The surface covered by this nanobody lay mostly across the strands and loops of a cold-shock domain (CSD) protein from Gammaproteobacteria. It offered exposed aromatic rings mixed with lysines and acidic side chains. Every structure and binding effect described here was predicted by computation, and none was measured.

Target sequence: MSKETGYINAFNDFKGFGFIRREKGKDVYFSIDDFETEVEFEAVSVGLQVAFLVKKEAKGPKAFCIEFS

Starting binder sequence: EVQLVESGGGLVQPGGSLRLSCAASGFTFSGYSMSWVRQAPGKGLEWIGRIGKGGRTRYNPSLESLVTISRDNSKNTLYLQMNSLRAEDTATYYCARIDERSRDFGIEGLGYWGQGTTVTVSS

Structure prediction before any mutation:
Amino acid sequence: MSKETGYINAFNDFKGFGFIRREKGKDVYFSIDDFETEVEFEAVSVGLQVAFLVKKEAKGPKAFCIEFS
Amino acid sequence: EVQLVESGGGLVQPGGSLRLSCAASGFTFSGYSMSWVRQAPGKGLEWIGRIGKGGRTRYNPSLESLVTISRDNSKNTLYLQMNSLRAEDTATYYCARIDERSRDFGIEGLGYWGQGTTVTVSS
């Protein structure tokens, strides 16, 4: 599978999750725990570019194997 | 029916330690991130920290040196260890199940909450 790209549109560090905005399609839910390698909470901020895989779930798309790009 | 029942509160002397428990039922505990929140008398809600499904924690920076959150998925139980307690730590302590995918990022939007357990720090 090839990764999609987008940017972090929203992130809440006390909940530990947020959303990635893509050029096309719905925003993609992500958790801080879904990065390919562990990242510091302080390293996650709105506007950062990411590459990721997408898994379709009942509540909508979810990102995994996330990396900064 | 999701239930979260906090316990372990009570009276403790300044400088003491206390471990709170949160017994979870009615859902797959291991599949959810969890949080601890407290409310001192006459004050607003204060976030203590969270623990992810894999055990990774994040704490309120002002409390980070005083608290430790852990979980035991085999017992469906969330824990809060508090050390070096002070009078200002007197509060009702709540556990909460984090409602993921919600765009409500406010502390009141955590989803399901327990009834709370009261900790009083006094000599």
């Amino acid at each position: 599978m090839s990764k999609e790209t987008g940017y972090i549109n929203a992130f809440n560090d006390f909940k530990g999750f947020g959303f990635i905005r893509r050029e096309k399609g719905k925003d993609v839910y992500f958790s801080i725990d879904d990065f390919e390698t562990e990242v510091e909470f302080e390293a996650v901020s709105v506007g950062l570019q990411v590459a990721f895989l997408v898994k379709k779930e009942a509540k909508g798309p979810k990102a995994f194997c996330i990396e900064f790009s | 029916e999701v239930q979260l029942v906090e316990s372990g509160g009570g009276l403790v002397q300044p400088g003491g330690s206390l471990r709170l428990s949160c017994a979870a039922s009615g859902f797959t505990f291991s599949g959810y991130s969890m949080s601890w929140v407290r409310q001192a008398p006459g004050k607003g809600l204060e976030w203590i920290g969270r623990i992810g499904k894999g055990g990774r924690t994040r704490y309120n920076p002002s409390l980070e040196s005083l608290v430790t959150i852990s979980r035991d998925n085999s017992k469906n139980t969330l824990y809060l260890q508090m050390n070096s307690l002070r009078a200002e730590d007197t509060a009702t302590y709540y556990c909460a199940r984090i409602d993921e995918r919600s765009r409500d990022f406010g502390i009141e939007g955590l989803g399901y909450w327990g009834q709370g357990t009261t900790v009083t720090v006094s000599s």

Numbering ran sequentially along each chain rather than by an antibody scheme. At the start, the binder's CDR3 lay over target Phe17, Phe19 and Tyr29, while its CDR2 arginines surrounded target Phe41. Framework Trp47 of the binder rested against target Phe14.

With Arg101Gly in CDR3, the binder's predicted affinity for the target rose. The arginine had leaned on target Tyr29 and Lys59 and formed a salt bridge with Glu57, whereas glycine only grazed target Phe17, Phe19 and Tyr29. Nearby hydrogen bonds rearranged, with binder Glu100 trading one to target Tyr29 for a backbone bond to Lys59. Removing a bulky side chain may have let the loop settle more comfortably. This variant became the running best.

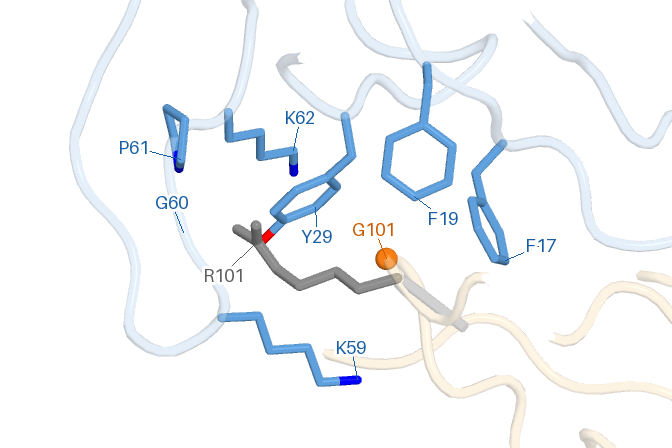
Arg101Gly near target Phe17, Phe19, Tyr29 and Lys59, with the old side chain in gray, the new residue in orange and target residues in blue. Here and below, any dashes link polar atoms that lie close in one sampled model; the discussion ignores those that don't recur across predictions.

For Arg58Leu in CDR2, the computed call was much weaker binding than the running best. Arginine had paired with target Asp13 and Glu42 while lying against Phe41. The variant could not be placed reliably on the target, so its contacts were unknown, but leucine's inability to pair with acids was a plausible cause. Arg58 stayed.

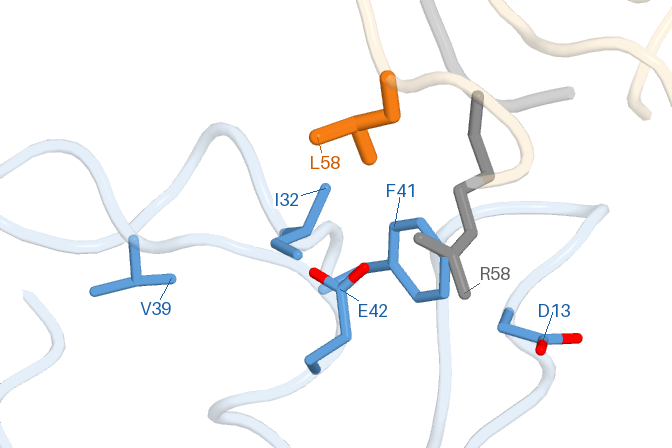
Arg58Leu beside target Asp13, Phe41 and Glu42.

Introduced into CDR3, Ser102Asp gave an improved predicted affinity. Serine had only brushed target Phe17 and Phe19, while aspartate formed a salt bridge with target Lys59. A short acidic side chain apparently put an underused position to work against a nearby positive charge. The mutation joined Gly101 in the running best.

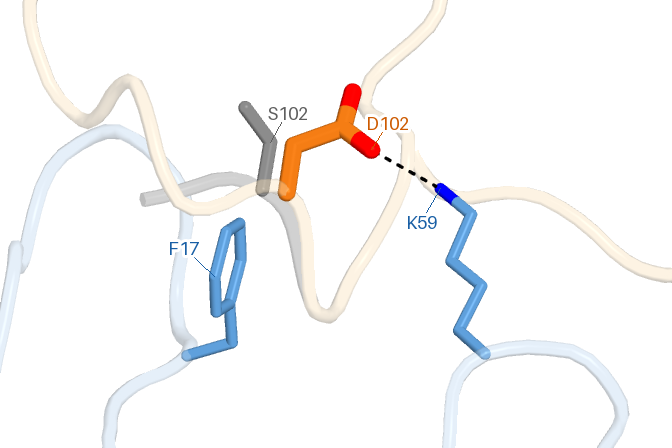
Ser102Asp with target Phe17 and Lys59.

According to the model, Glu100Arg in CDR3 likely diminished binding. Glutamate had rested on target Phe17 and Tyr29, hydrogen-bonded to Ser31 and paired with Lys62, although it sat near the like-charged Asp34. Arginine kept the Tyr29 contact, paired with target Glu57 and bonded to the backbone of Gly60 and Pro61. Binder Asp99 meanwhile lost its salt bridge to target Lys59. The new contacts seemed a poor exchange for pairing with the target's lysines, and the mutation was dropped.

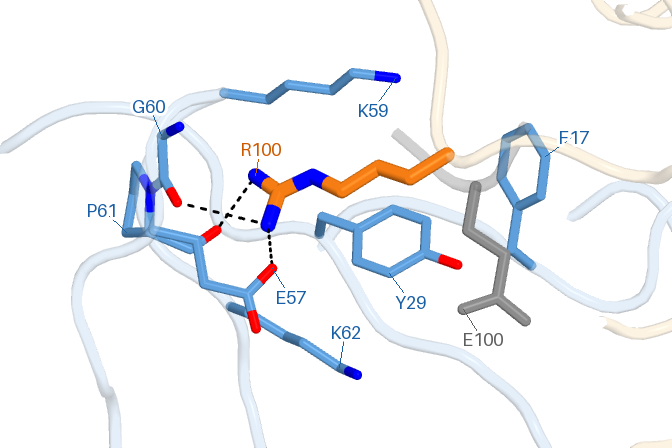
Glu100Arg among target Tyr29, Glu57, Lys59, Gly60, Pro61 and Lys62.

Once Asp99Ser was made in CDR3, the binder was expected to bind the target less well. Aspartate had formed a salt bridge with target Lys59, which a neutral serine could not reproduce. No trustworthy structure emerged for the variant, so the lost charge pair remained an inferred explanation. The running best kept Asp99.

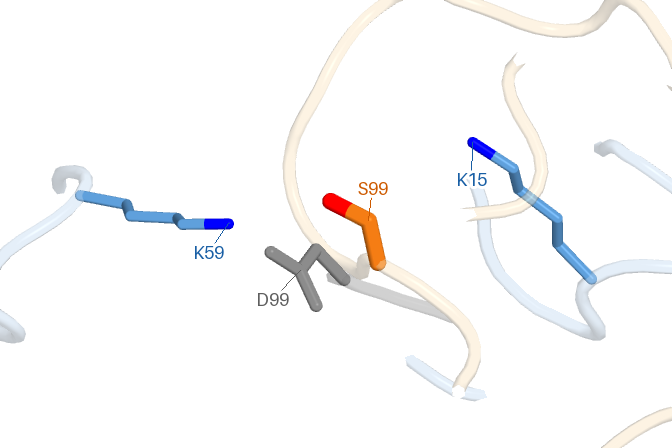
Asp99Ser with target Lys15 and Lys59.

When introduced into CDR3, Phe105Leu greatly improved predicted binding. Phenylalanine had contacted target Ala10, Phe11, Asn12, Phe17, Gly18 and Phe19, with backbone hydrogen bonds to Asn12 and Lys15. Leucine kept the packing against Ala10, Phe11, Phe17 and Phe19 and the bond to Asn12, and binder Arg50 gained a hydrogen bond to the backbone of target Lys15. The contacts alone did not explain so large a gain, though a smaller, branched hydrophobe may have fitted more easily among the target's rings. Leu105 entered the running best alongside Gly101 and Asp102.

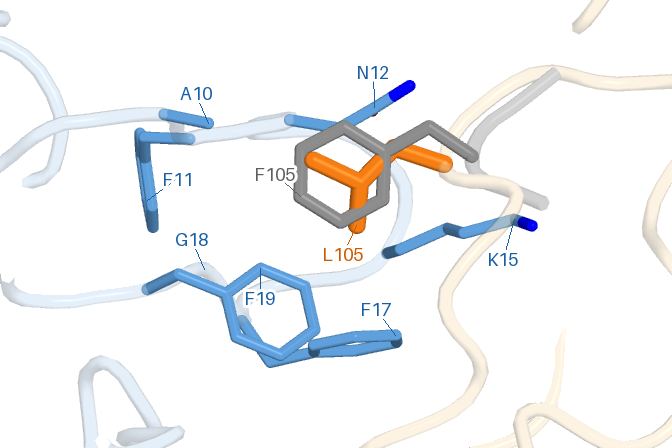
Phe105Leu against target Ala10, Phe11, Asn12, Phe17 and Phe19.

With Arg58Trp in CDR2, predicted affinity fell sharply. Tryptophan stayed against target Phe41 and reached Ile32 and Asp33, but arginine's salt bridges to Asp13 and Glu42 were gone. Elsewhere, binder Arg50 picked up target Asp33, while some framework packing and the pairing of binder Asp99 with target Lys59 were lost. A large ring apparently could not substitute for positive charge here, and the variant was set aside.

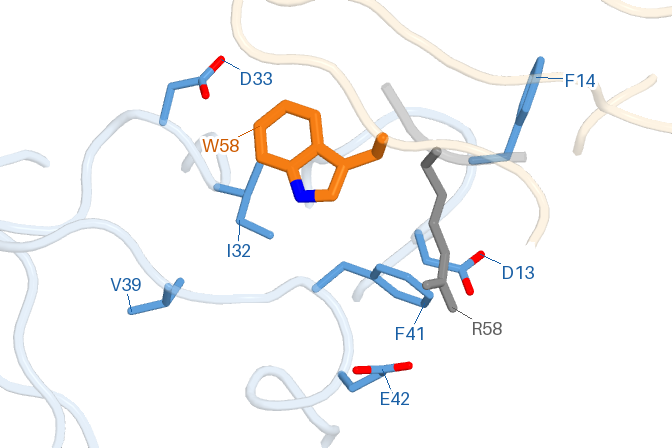
Arg58Trp with target Asp13, Ile32, Asp33, Phe41 and Glu42.

For Glu100Arg, now in a CDR3 carrying Leu105, the computed call was greatly weakened binding relative to the running best. Glutamate had still been lying on target Phe17 and Tyr29 and engaging Ser31 and Lys62. This time the arginine variant had no dependable placement. The result again suggested that a positive charge was ill suited to a position facing target Lys62, and Glu100 remained.

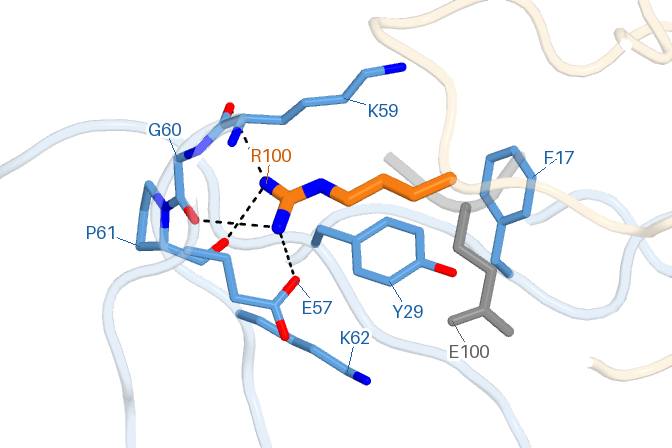
Glu100Arg near target Phe17, Tyr29, Glu57 and Lys62.

Placed in CDR2, Arg50Tyr gave a severely compromised affinity in the model. Arginine had touched target Phe14 and Phe41 and donated a hydrogen bond to the Lys15 backbone. Tyrosine lay against target Lys15, Gly16 and Phe41 without that bond. Contacts around target Phe14 were reshuffled, and binder Asp99 parted from target Lys59. The rigid ring may have shifted the binder's seating where the flexible arginine had fitted. The mutation was not kept.

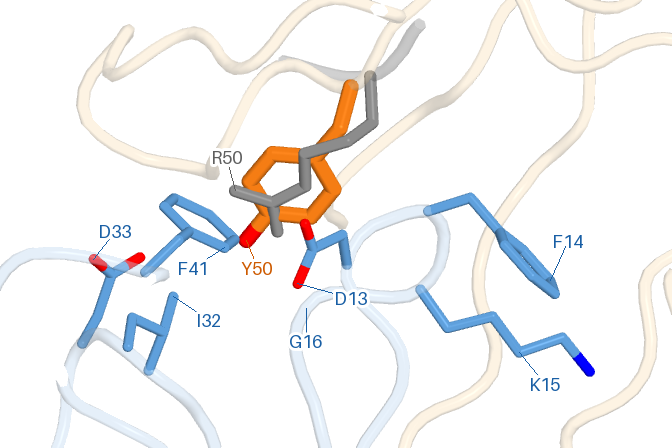
Arg50Tyr among target Phe14, Lys15, Gly16 and Phe41.

From what the model said, Gly101Leu in CDR3 likely diminished binding by a wide margin. Glycine had skimmed target Phe17, Phe19, Tyr29 and Lys59, and no reliable bound arrangement was found with leucine. Since glycine had also outperformed arginine, the loop probably had little room for a large side chain here or needed glycine's backbone freedom. Gly101 was retained.

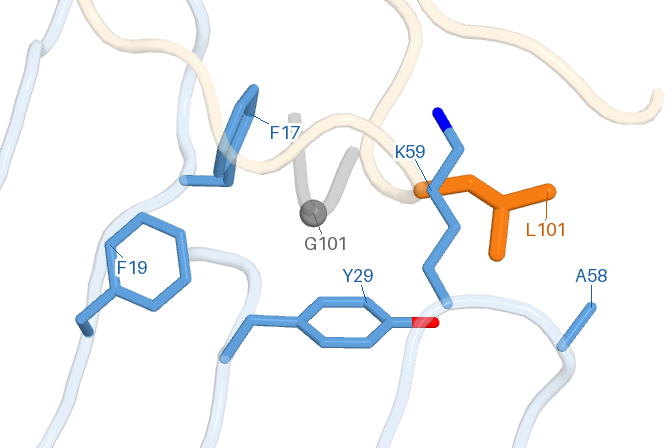
Gly101Leu, with the variant laid onto the earlier design's pose, near target Phe17, Phe19, Tyr29 and Lys59.

Once Arg56Phe was made in CDR2, the binder was predicted to bind far worse. Arginine had formed salt bridges with target Asp33 and Glu38, hydrogen-bonded to the Val39 backbone and rested against Phe41. Phenylalanine managed only a glancing contact with Glu38. A nonpolar ring seemed to have little to offer this acidic loop, despite small gains elsewhere in the interface. The running best stood.

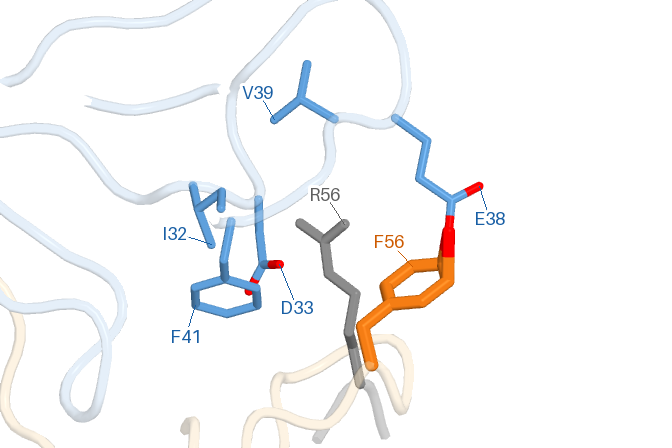
Arg56Phe beside target Asp33, Glu38, Val39 and Phe41.

When introduced into CDR3, Leu105His strongly impaired modelled binding. Histidine preserved the backbone hydrogen bond to target Asn12 but gave up leucine's packing against Ala10, Phe11, Phe17 and Phe19. The salt bridge from binder Asp99 to target Lys59 also disappeared. Histidine was probably too polar for a patch that both phenylalanine and leucine had occupied, and Leu105 stayed.

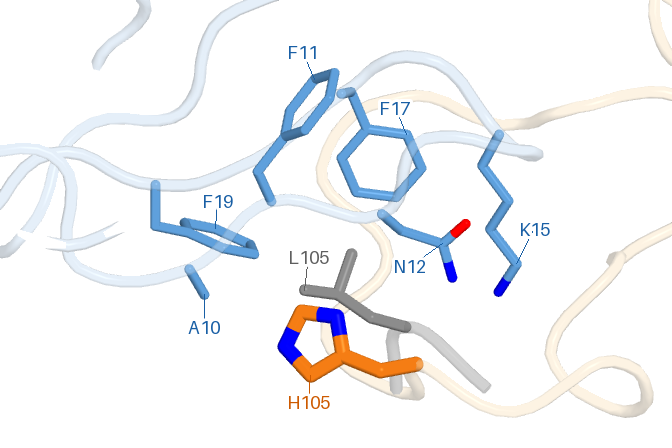
Leu105His with target Ala10, Phe11, Asn12, Phe17 and Phe19.

With Arg58Val in CDR2, the binder's computed affinity dropped steeply. Valine still touched target Phe41 but could not pair with Asp13 or Glu42. As with tryptophan, binder Arg50 gained a salt bridge to target Asp33 while binder Asp99 lost its own to target Lys59. Leucine, tryptophan and valine differed in size and shape yet all fared badly, which pointed to the missing charge as the shared cause. Arg58 was kept.

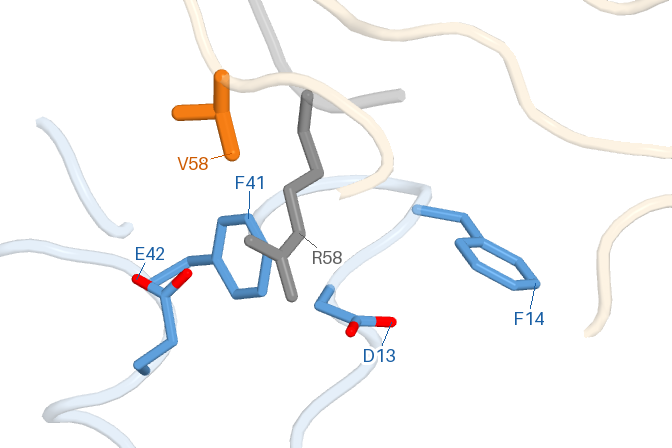
Arg58Val near target Asp13, Phe14, Phe41 and Glu42.

For Asp102Ser, a return to the starting CDR3 residue, the prediction was much weaker binding than the running best. Serine again made only faint contact with target Phe17 and Phe19. Target Lys59 lost its salt bridges to both binder Asp102 and Asp99, and binder Glu100 slipped off target Tyr29. Asp102 may therefore have helped hold the neighboring stretch of loop in place, and it was retained.

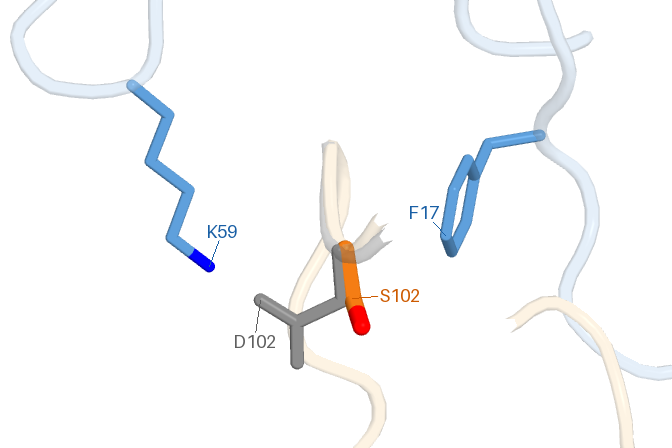
Asp102Ser beside target Phe17 and Lys59.

Introduced into CDR3, Glu100Trp left predicted affinity heavily compromised. The mutation removed the carboxylate that had engaged target Ser31 and Lys62, and the modelled complex was too uncertain to show where tryptophan went. Together with the arginine variants, this suggested that the position depended on its acid despite the neighboring target rings of Phe17 and Tyr29. The variant was discarded.

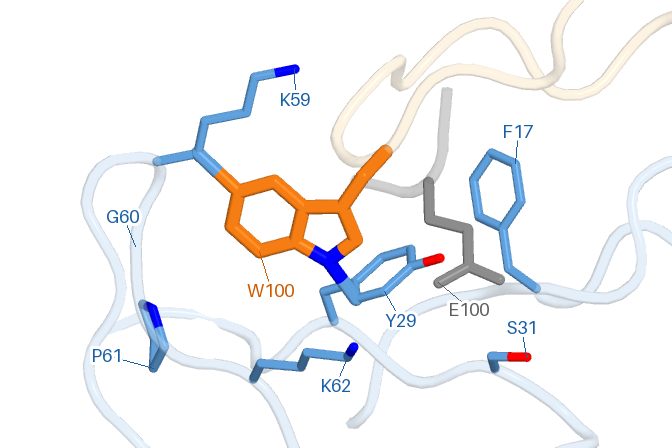
Glu100Trp among target Phe17, Tyr29, Ser31 and Lys62.

By the model's account, Arg56His in CDR2 likely reduced binding. Histidine held on to target Phe41 but lost arginine's links to Asp33, Glu38 and the Val39 backbone. Binder Arg50 also lost its hydrogen bond to target Lys15. The setback was milder than with phenylalanine, perhaps because the Phe41 contact survived, but Arg56 remained in the running best.

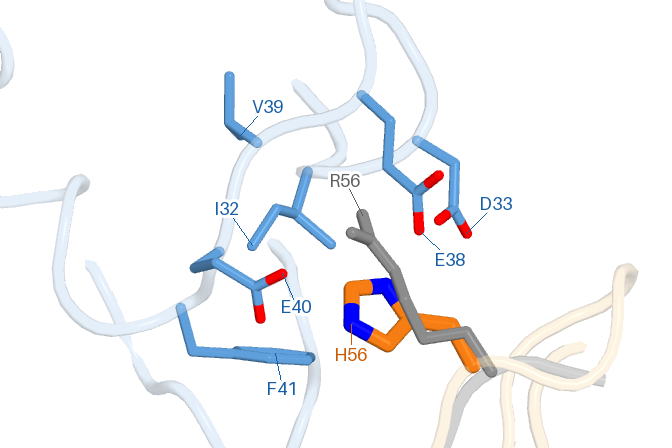
Arg56His with target Asp33, Glu38, Val39 and Phe41.

Once Asp102Trp was made in CDR3, the binder was expected to bind the target much more poorly. The salt bridge to target Lys59 vanished, and tryptophan, for all its size, scarcely reached Phe17 and Phe19. As with serine, light contact with these rings appeared to be no replacement for the charge pair. The mutation was not adopted.

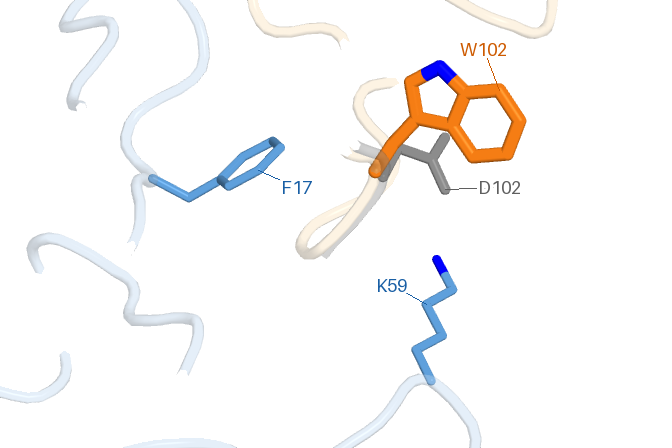
Asp102Trp near target Phe17 and Lys59.

When introduced into CDR3, Gly106Ile severely impaired predicted binding. Glycine had made a backbone hydrogen bond to target Lys15. Isoleucine bonded to target Asn12 instead and pressed against Asn12, Phe17, Gly18 and Phe19. Salt bridges shifted too: target Asp33 passed from binder Arg56 to Arg50, binder Arg103 gained target Asp27, and binder Glu100 lost target Lys62. The added packing may have come at the price of displacing the loop, and Gly106 stayed.

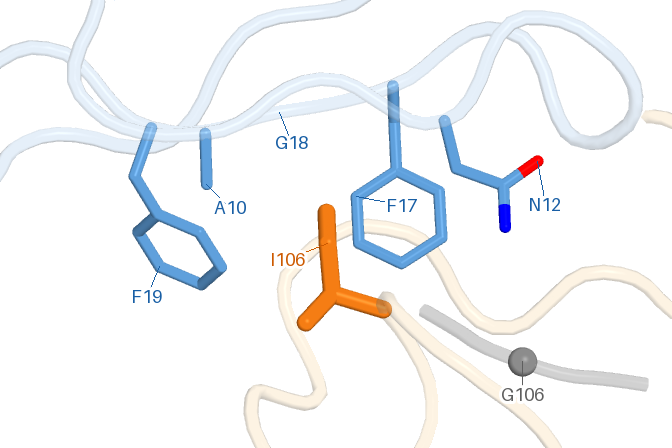
Gly106Ile, with the old binder laid onto the new pose, near target Asn12, Phe17, Gly18 and Phe19.

The best design overall carried Arg101Gly, Ser102Asp and Phe105Leu, all in CDR3. It was predicted to bind far better than the starting nanobody, although confidence in its modelled interface was only moderate.

Final binder sequence: EVQLVESGGGLVQPGGSLRLSCAASGFTFSGYSMSWVRQAPGKGLEWIGRIGKGGRTRYNPSLESLVTISRDNSKNTLYLQMNSLRAEDTATYYCARIDEGDRDLGIEGLGYWGQGTTVTVSS

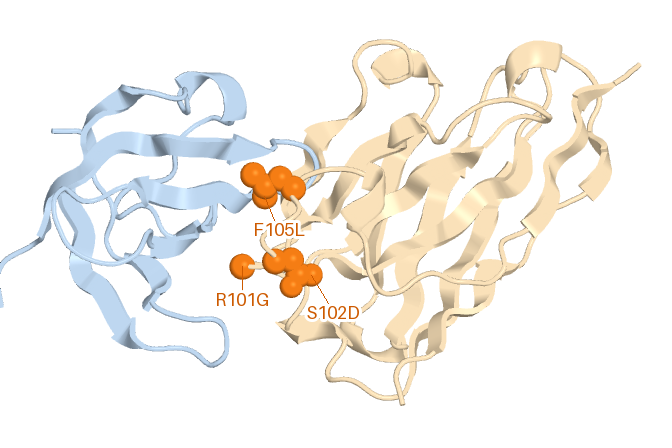
The whole final complex, with the target in pale blue, the binder in pale orange and the side chains that differ from the start as orange spheres.

Taken together, the predictions favored a binder that matched the charges around the target's aromatic surface. In CDR2, that meant Arg56 facing target Asp33 and Glu38, Arg58 facing target Asp13 and Glu42, and Arg50 reaching the backbone of target Lys15, each also lying against target Phe41. In CDR3, it meant acids, with Asp99 and Asp102 at target Lys59 and Glu100 at target Ser31 and Lys62.

The target's hydrophobic patch of Ala10, Phe11, Phe17 and Phe19 was better served by an aliphatic leucine at binder position 105 than by phenylalanine or histidine, and glycine was preferred at binder positions 101 and 106. The predictions argued against putting bulky side chains at those glycines, neutralizing or reversing the CDR3 acids, and exchanging the CDR2 arginines for aromatic or aliphatic residues, even where the exchange added packing.